Interface mutations in a minibinder designed against Rosistilla cytidine deaminase

The starting design is a 71-residue, three-helix minibinder that rests its first and third helices against a surface formed largely by loops of cytidine deaminase from Rosistilla. All structures and outcomes described here are computed predictions, untested by experiment.

Target: MNPNDTKPAAEDPDLLTQLIDVACDVRQQAYAPYSNFQVGAALLAESGAIYRGCNVENVSFGLTLCAERTAASAAVAAGERAFETLVLVTTGSVSPCGACRQFLIEFGPALEIVMVEASTRQITQRISLAELLPSQFNDFREG

Starting design: SPFSEAEMEAIRQIYRAMMAVQQFLAQNPHPSEEQKEDYLREIVELLDANRDKLSPEYWDERLDEARRELQ

Modelled complex:
Amino acid sequence: MNPNDTKPAAEDPDLLTQLIDVACDVRQQAYAPYSNFQVGAALLAESGAIYRGCNVENVSFGLTLCAERTAASAAVAAGERAFETLVLVTTGSVSPCGACRQFLIEFGPALEIVMVEASTRQITQRISLAELLPSQFNDFREG
Amino acid sequence: SPFSEAEMEAIRQIYRAMMAVQQFLAQNPHPSEEQKEDYLREIVELLDANRDKLSPEYWDERLDEARRELQ
Repeated sequence: MNPNDTKPAAEDPDLLTQLIDVACDVRQQAYAPYSNFQVGAALLAESGAIYRGCNVENVSFGLTLCAERTAASAAVAAGERAFETLVLVTTGSVSPCGACRQFLIEFGPALEIVMVEASTRQITQRISLAELLPSQFNDFREG
Repeated sequence: SPFSEAEMEAIRQIYRAMMAVQQFLAQNPHPSEEQKEDYLREIVELLDANRDKLSPEYWDERLDEARRELQ
């Protein structure tokens, strides 16, 4: 793509609105009979392609797939290796869990996480993945 | 659903407790031993309250999952 014809999601409110809409739509497909906590994710790859995911619960808690890992897995299956922006739509604007942060950091710490309140569709927080896992990452791995 | 209403409510209770552990750890990656004990005690109390619903093996696995998450 021509760099002069593109702009990052952080500087393109129409693209960010599109990602929010995708995440809100896929959230409706979440399989969450045990928690009733539905999460939708829209992942913008550096290629400009958008991938989506929702949580898929299992009665065995350890088998549950989070929305962000579902979206990232779909992106990887399509050949993506670098991610720009992840939009998460939840009730209460919940941040990614530790396992999902660890999964996502594999693809780079610069990924921007945009947390959105489902009831209002308003952005409540924007933060890089690196800022969510700042100084203690290696201690988890060595422990 | 293959579970009775009572079984579903028990599963939902432990699910919410496990989700609370995950959210806490996302914000507190190196919890104190006291904090870990507090979360495990809540989970043990839920298992005790619901021990006659679902199999003992189901509840043993939930407790093992909580312990692994909190290590």

Helix 1 covers the target's Tyr34, Val59 and Phe61 and reaches toward its Cys97, while helix 3 runs along target Val59, Ser60 and Gly62. Each candidate carries mutations in the working design, meaning the best binder so far, and replaces it only by scoring above it.

The first candidate is I14R+Q23H+Y58E. Binder Ile14 has no stable contact, Gln23 grazes target Val94, and Tyr58 lies against target Val59 and hydrogen-bonds to its backbone. Predicted binding is weaker. The complex cannot be modelled reliably, and no single mutation can be blamed.

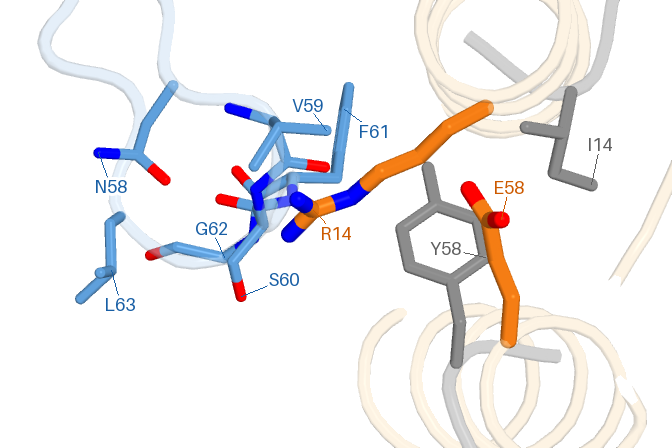
Y58E and I14R are overlaid on the earlier pose near target Val59, Ser60 and Phe61, with old side chains gray, new ones orange and target residues blue. These views use one predicted model apiece and draw its polar contacts as dashes; the discussion ignores those that don't recur across predictions.

In R12N+E61D+E65W, the original Arg12 touches target Tyr34, Glu61 brushes target Ser60, and Glu65 hydrogen-bonds to the backbone of target Gly62. This candidate scores below the working design. Without a dependable pose, the cause remains open.

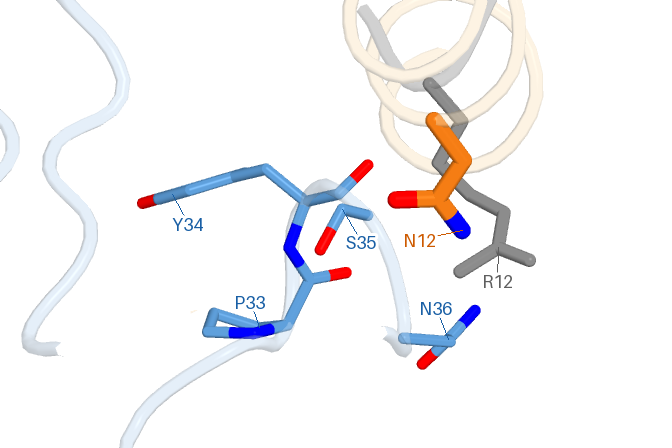
R12N is shown beside target Pro33 and Tyr34.

M19F replaces a methionine lying against target Ser35, Phe37 and Phe61. It is predicted to be neutral. The ring retains only target Phe37, so an aromatic contact may compensate for the flexible methionine's wider reach.

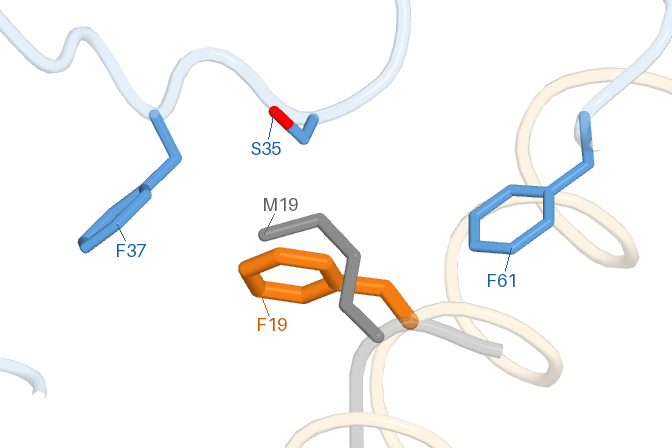
M19F appears with target Ser35, Phe37 and Phe61.

H30F+Y58E+R62M alters His30, which touches target Gln136, along with Tyr58 and Arg62, which hydrogen-bond to target Val59 and Ser60 respectively. Predicted binding is essentially unchanged. Phe30 finds target Phe140, while the binder's Glu58 and Met62 make no lasting contact. Either the new contact offsets the losses or the old ones contribute little.

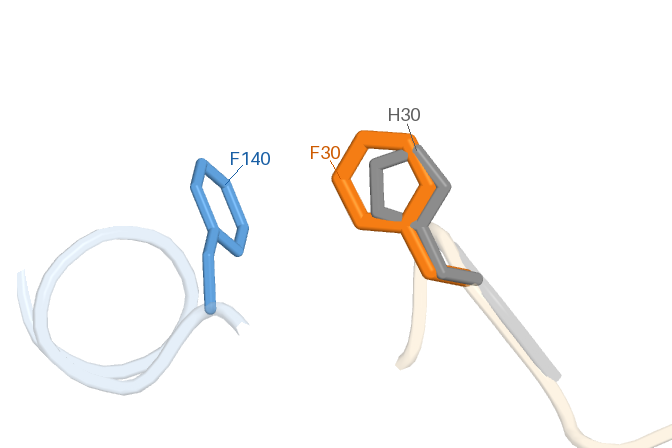
H30F is shown near target Phe140, with the old binder overlaid on the new pose.

A26L enlarges an alanine that touches target Cys97 and hydrogen-bonds through its backbone to target Arg101. The candidate scores about level with the working design. Leucine meets target Gly98 instead, apparently an even exchange.

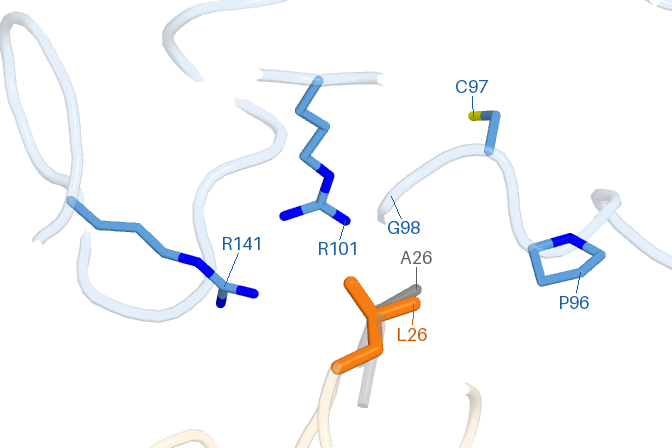
A26L appears with target Cys97, Gly98 and Arg101.

I11A+Y15K changes two neighbours on helix 1. Ile11 sits against target Tyr34 and Val59, while Tyr15 contacts target Tyr34, Glu57 and Phe61 and hydrogen-bonds to target Thr64 and the Asn58 backbone. Predicted binding is much weaker, and no reliable pose emerges. Lost nonpolar surface and hydrogen bonding are plausible causes, although the two mutations cannot be separated here.

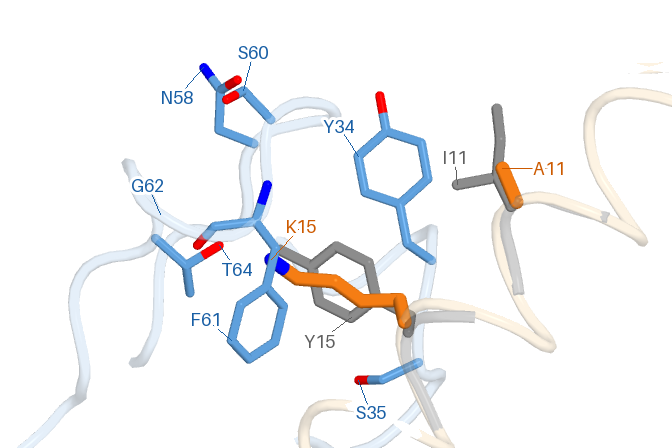
Y15K and I11A are overlaid on the earlier pose near target Tyr34, Asn58, Phe61 and Thr64.

M8I+M19T replaces the methionine on target Tyr34 and the one spanning target Ser35, Phe37 and Phe61. The pair is predicted to be deleterious. The binder's placement is uncertain, but shorter, branched side chains may fail to reach one or both surfaces.

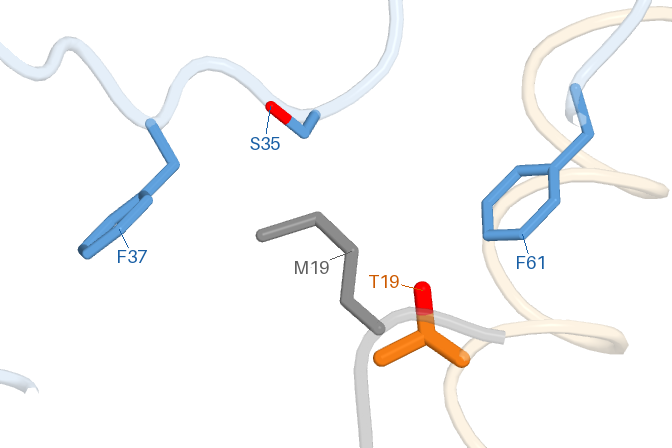
M19T is shown with target Ser35, Phe37 and Phe61.

H30R changes only the loop histidine beside target Gln136. Predicted binding stays about the same. Arg30 forms a salt bridge with target Glu142, while binder Tyr15 loses its hydrogen bond to target Asn58, and the two effects may cancel.

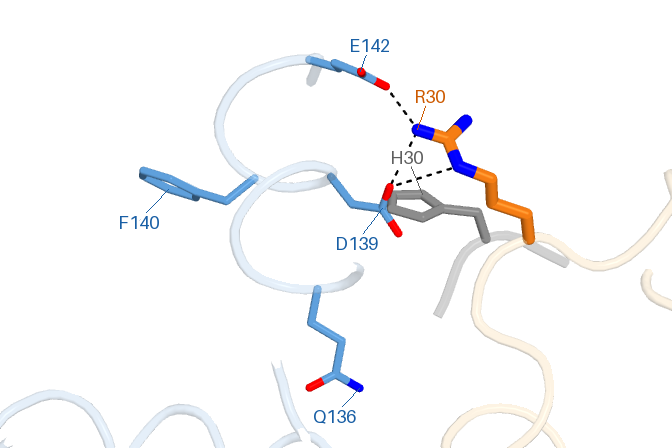
H30R appears near target Gln136 and Glu142.

R12P+Q22M acts on Arg12, next to target Tyr34, and Gln22, next to target Phe61 and Cys97. The combination is predicted to be neutral. Pro12 still touches target Tyr34, and Met22 keeps target Phe61. Binder Glu65 gains a hydrogen bond to the target's Phe61 backbone, but Tyr15 loses its bond to target Asn58 and Tyr58 leaves target Val59. Arginine itself thus seems unnecessary at position 12.

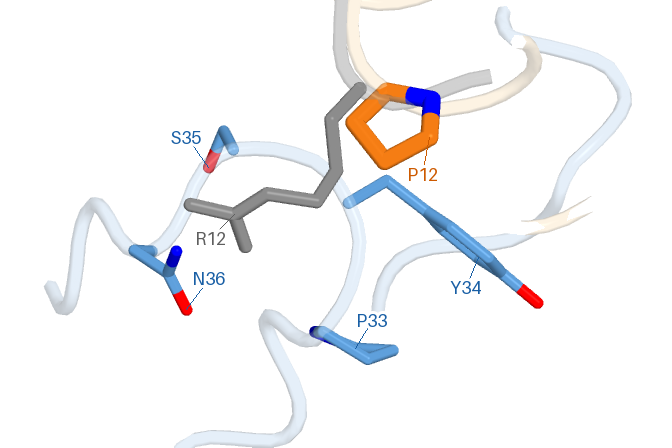
R12P is shown beside target Pro33 and Tyr34.

R62E reverses the charge of a helix 3 residue that touches and hydrogen-bonds to target Ser60. Predicted binding is stronger, and this candidate succeeds the starting sequence as the working design. Glu62 keeps both interactions and adds a hydrogen bond to the backbone of target Phe61, while binder Glu65 trades its bond to target Gly62 for simple contact. A carboxylate can accept a hydrogen bond from a backbone amide, as arginine's side chain cannot, which probably explains the gain.

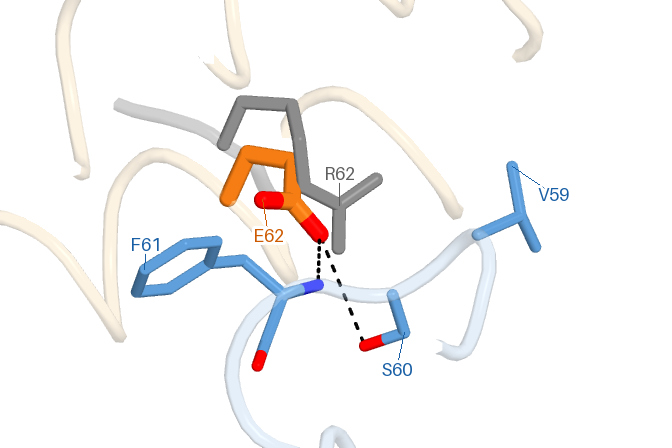
R62E appears with target Val59, Ser60 and Phe61.

E5P replaces a glutamate near the start of helix 1 that has no persistent target contact. It scores on a par with the working design. Proline likewise stays clear of the target, and is probably tolerated because a helix's first turn accommodates it readily.

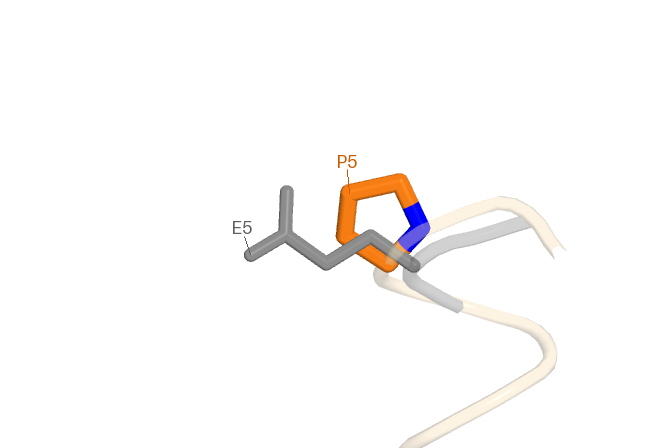
E5P is shown with no target residue close enough to draw.

R12Q+L46V changes Arg12, which now hydrogen-bonds to the backbone of target Pro33 as well as touching Tyr34, and Leu46, off the interface in helix 2. The pair is predicted to be beneficial and is carried forward. Gln12 preserves both interactions, Val46 remains out of contact, and binder Phe3 gains contact with target Tyr34. The binder may settle a little differently, but neither mutation can be credited alone.

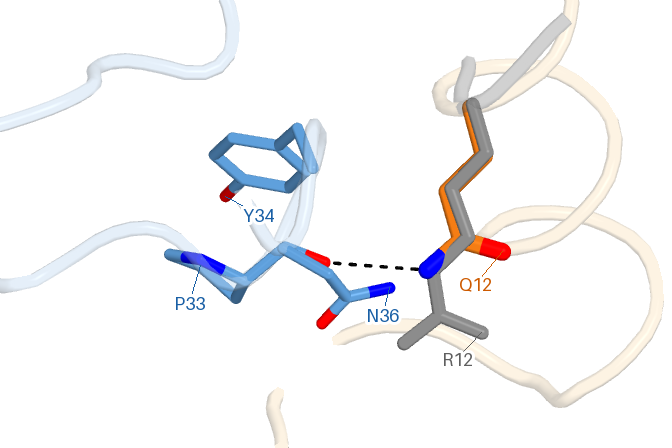
R12Q appears with target Pro33, Tyr34 and Asn36.

Y15N replaces the tyrosine that now contacts target Tyr34, Ser35, Glu57 and Phe61 and hydrogen-bonds to target Asn58 and Thr64. The candidate scores below the working design. Asn15 touches only target Tyr34 and Phe61 and makes neither hydrogen bond, and binder Phe3 loses target Tyr34. Although polar, asparagine is presumably too short to reach the tyrosine's partners.

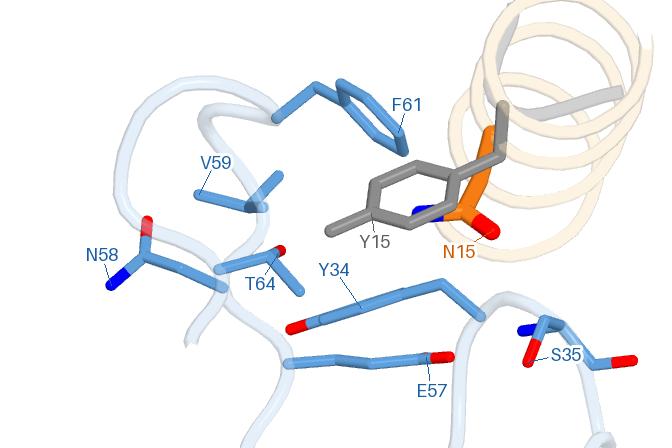
Y15N is shown among target Tyr34, Asn58, Phe61 and Thr64.

I11G removes the side chain resting on target Tyr34 and Val59. Predicted binding is far weaker, with no trustworthy pose. Glycine probably leaves a gap in the hydrophobic contact and may also loosen the helix.

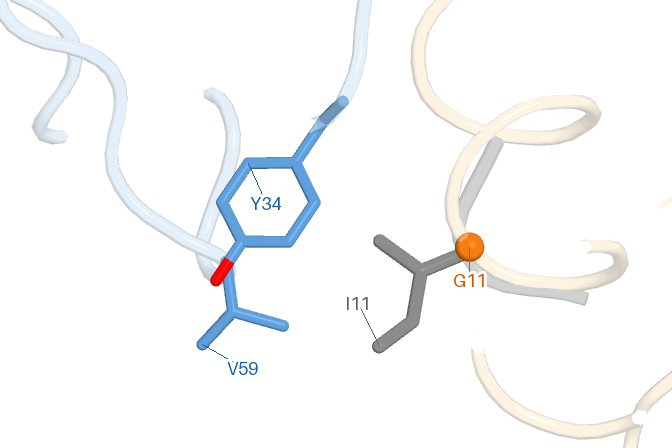
I11G is overlaid on the earlier pose beside target Tyr34 and Val59.

Y15A+E61Q+E65N changes Tyr15, with its network between target Tyr34 and Thr64, together with Glu61, which skims target Ser60, and Glu65, which touches target Gly62. It scores far below the working design and cannot be placed with confidence. Given the Y15N result, losing the tyrosine is a likely contributor, though the other mutations may add to the damage.

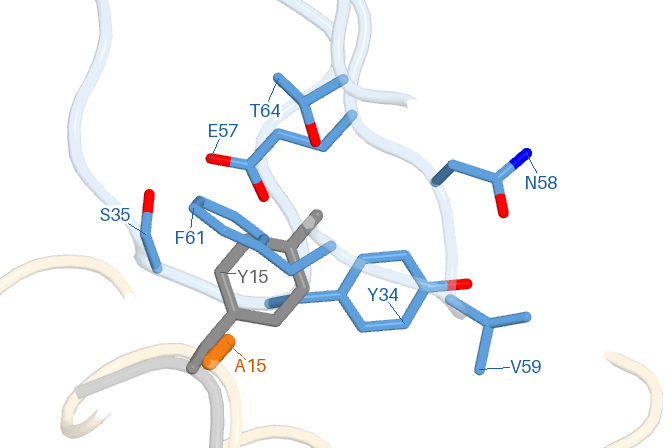
Y15A appears with target Tyr34, Asn58, Phe61 and Thr64.

E69M replaces a glutamate near the end of helix 3 that lacks a regular partner on the target. Predicted binding is stronger, and the mutation joins the working design. Met69 reaches target Phe61 and binder Gln22 touches target Cys97, although Tyr15 loses its bond to target Asn58. Covering more of the aromatic ring with a flexible nonpolar side chain likely outweighs that loss.

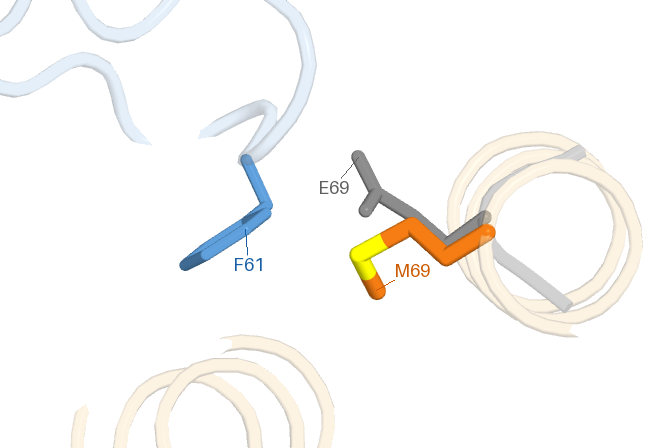
E69M is shown beside target Phe61.

E42Q+E45D+Y58H alters two helix 2 glutamates outside the interface and the tyrosine that touches target Val59 and hydrogen-bonds to its backbone. The candidate scores above the working design, and all three mutations are kept. His58 preserves both interactions, while Gln42 and Asp45 stay off the target. Binder Tyr15 regains its bond to target Asn58, and Glu61 loses one to target Ser60. These contacts do not clearly explain the gain or assign it to one mutation.

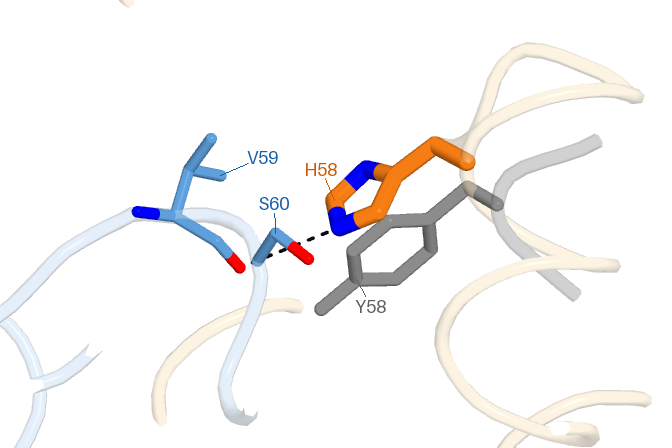
Y58H appears with target Val59 and Ser60.

The best design overall carries R12Q+E42Q+E45D+L46V+Y58H+R62E+E69M. Its interface is modelled with confidence, and its predicted binding is much stronger than that of the starting design.

Final design: SPFSEAEMEAIQQIYRAMMAVQQFLAQNPHPSEEQKEDYLRQIVDVLDANRDKLSPEHWDEELDEARRMLQ

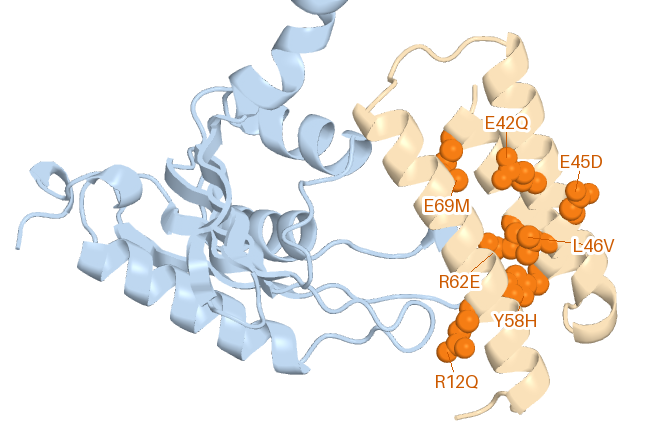
The final complex shows the target in pale blue and the binder in pale orange, with side chains that differ from the start as orange spheres.

Against this target, the predictions favor a largely nonpolar face covering its Tyr34, Val59 and Phe61. The clearest preferences are a substantial hydrophobic side chain at binder position 11 and tyrosine at position 15, which combines broad packing with hydrogen bonds to target Asn58 and Thor64. Around them, binder Phe3 and Met8 cover target Tyr34, while Met18, Met19, Gln22 and the added Met69 surround target Phe61.

The favored polar residues engage the target's loop backbone: Glu62 at target Phe61 and, with support only from combined mutations, Gln12 at target Pro33 and His58 at target Val59. New contacts from binder positions 26 and 30 bring no evident predicted gain. The predictions argue against shrinking Ile11 or replacing Tyr15, and against exchanging Met8 and Met19 together for shorter, branched residues.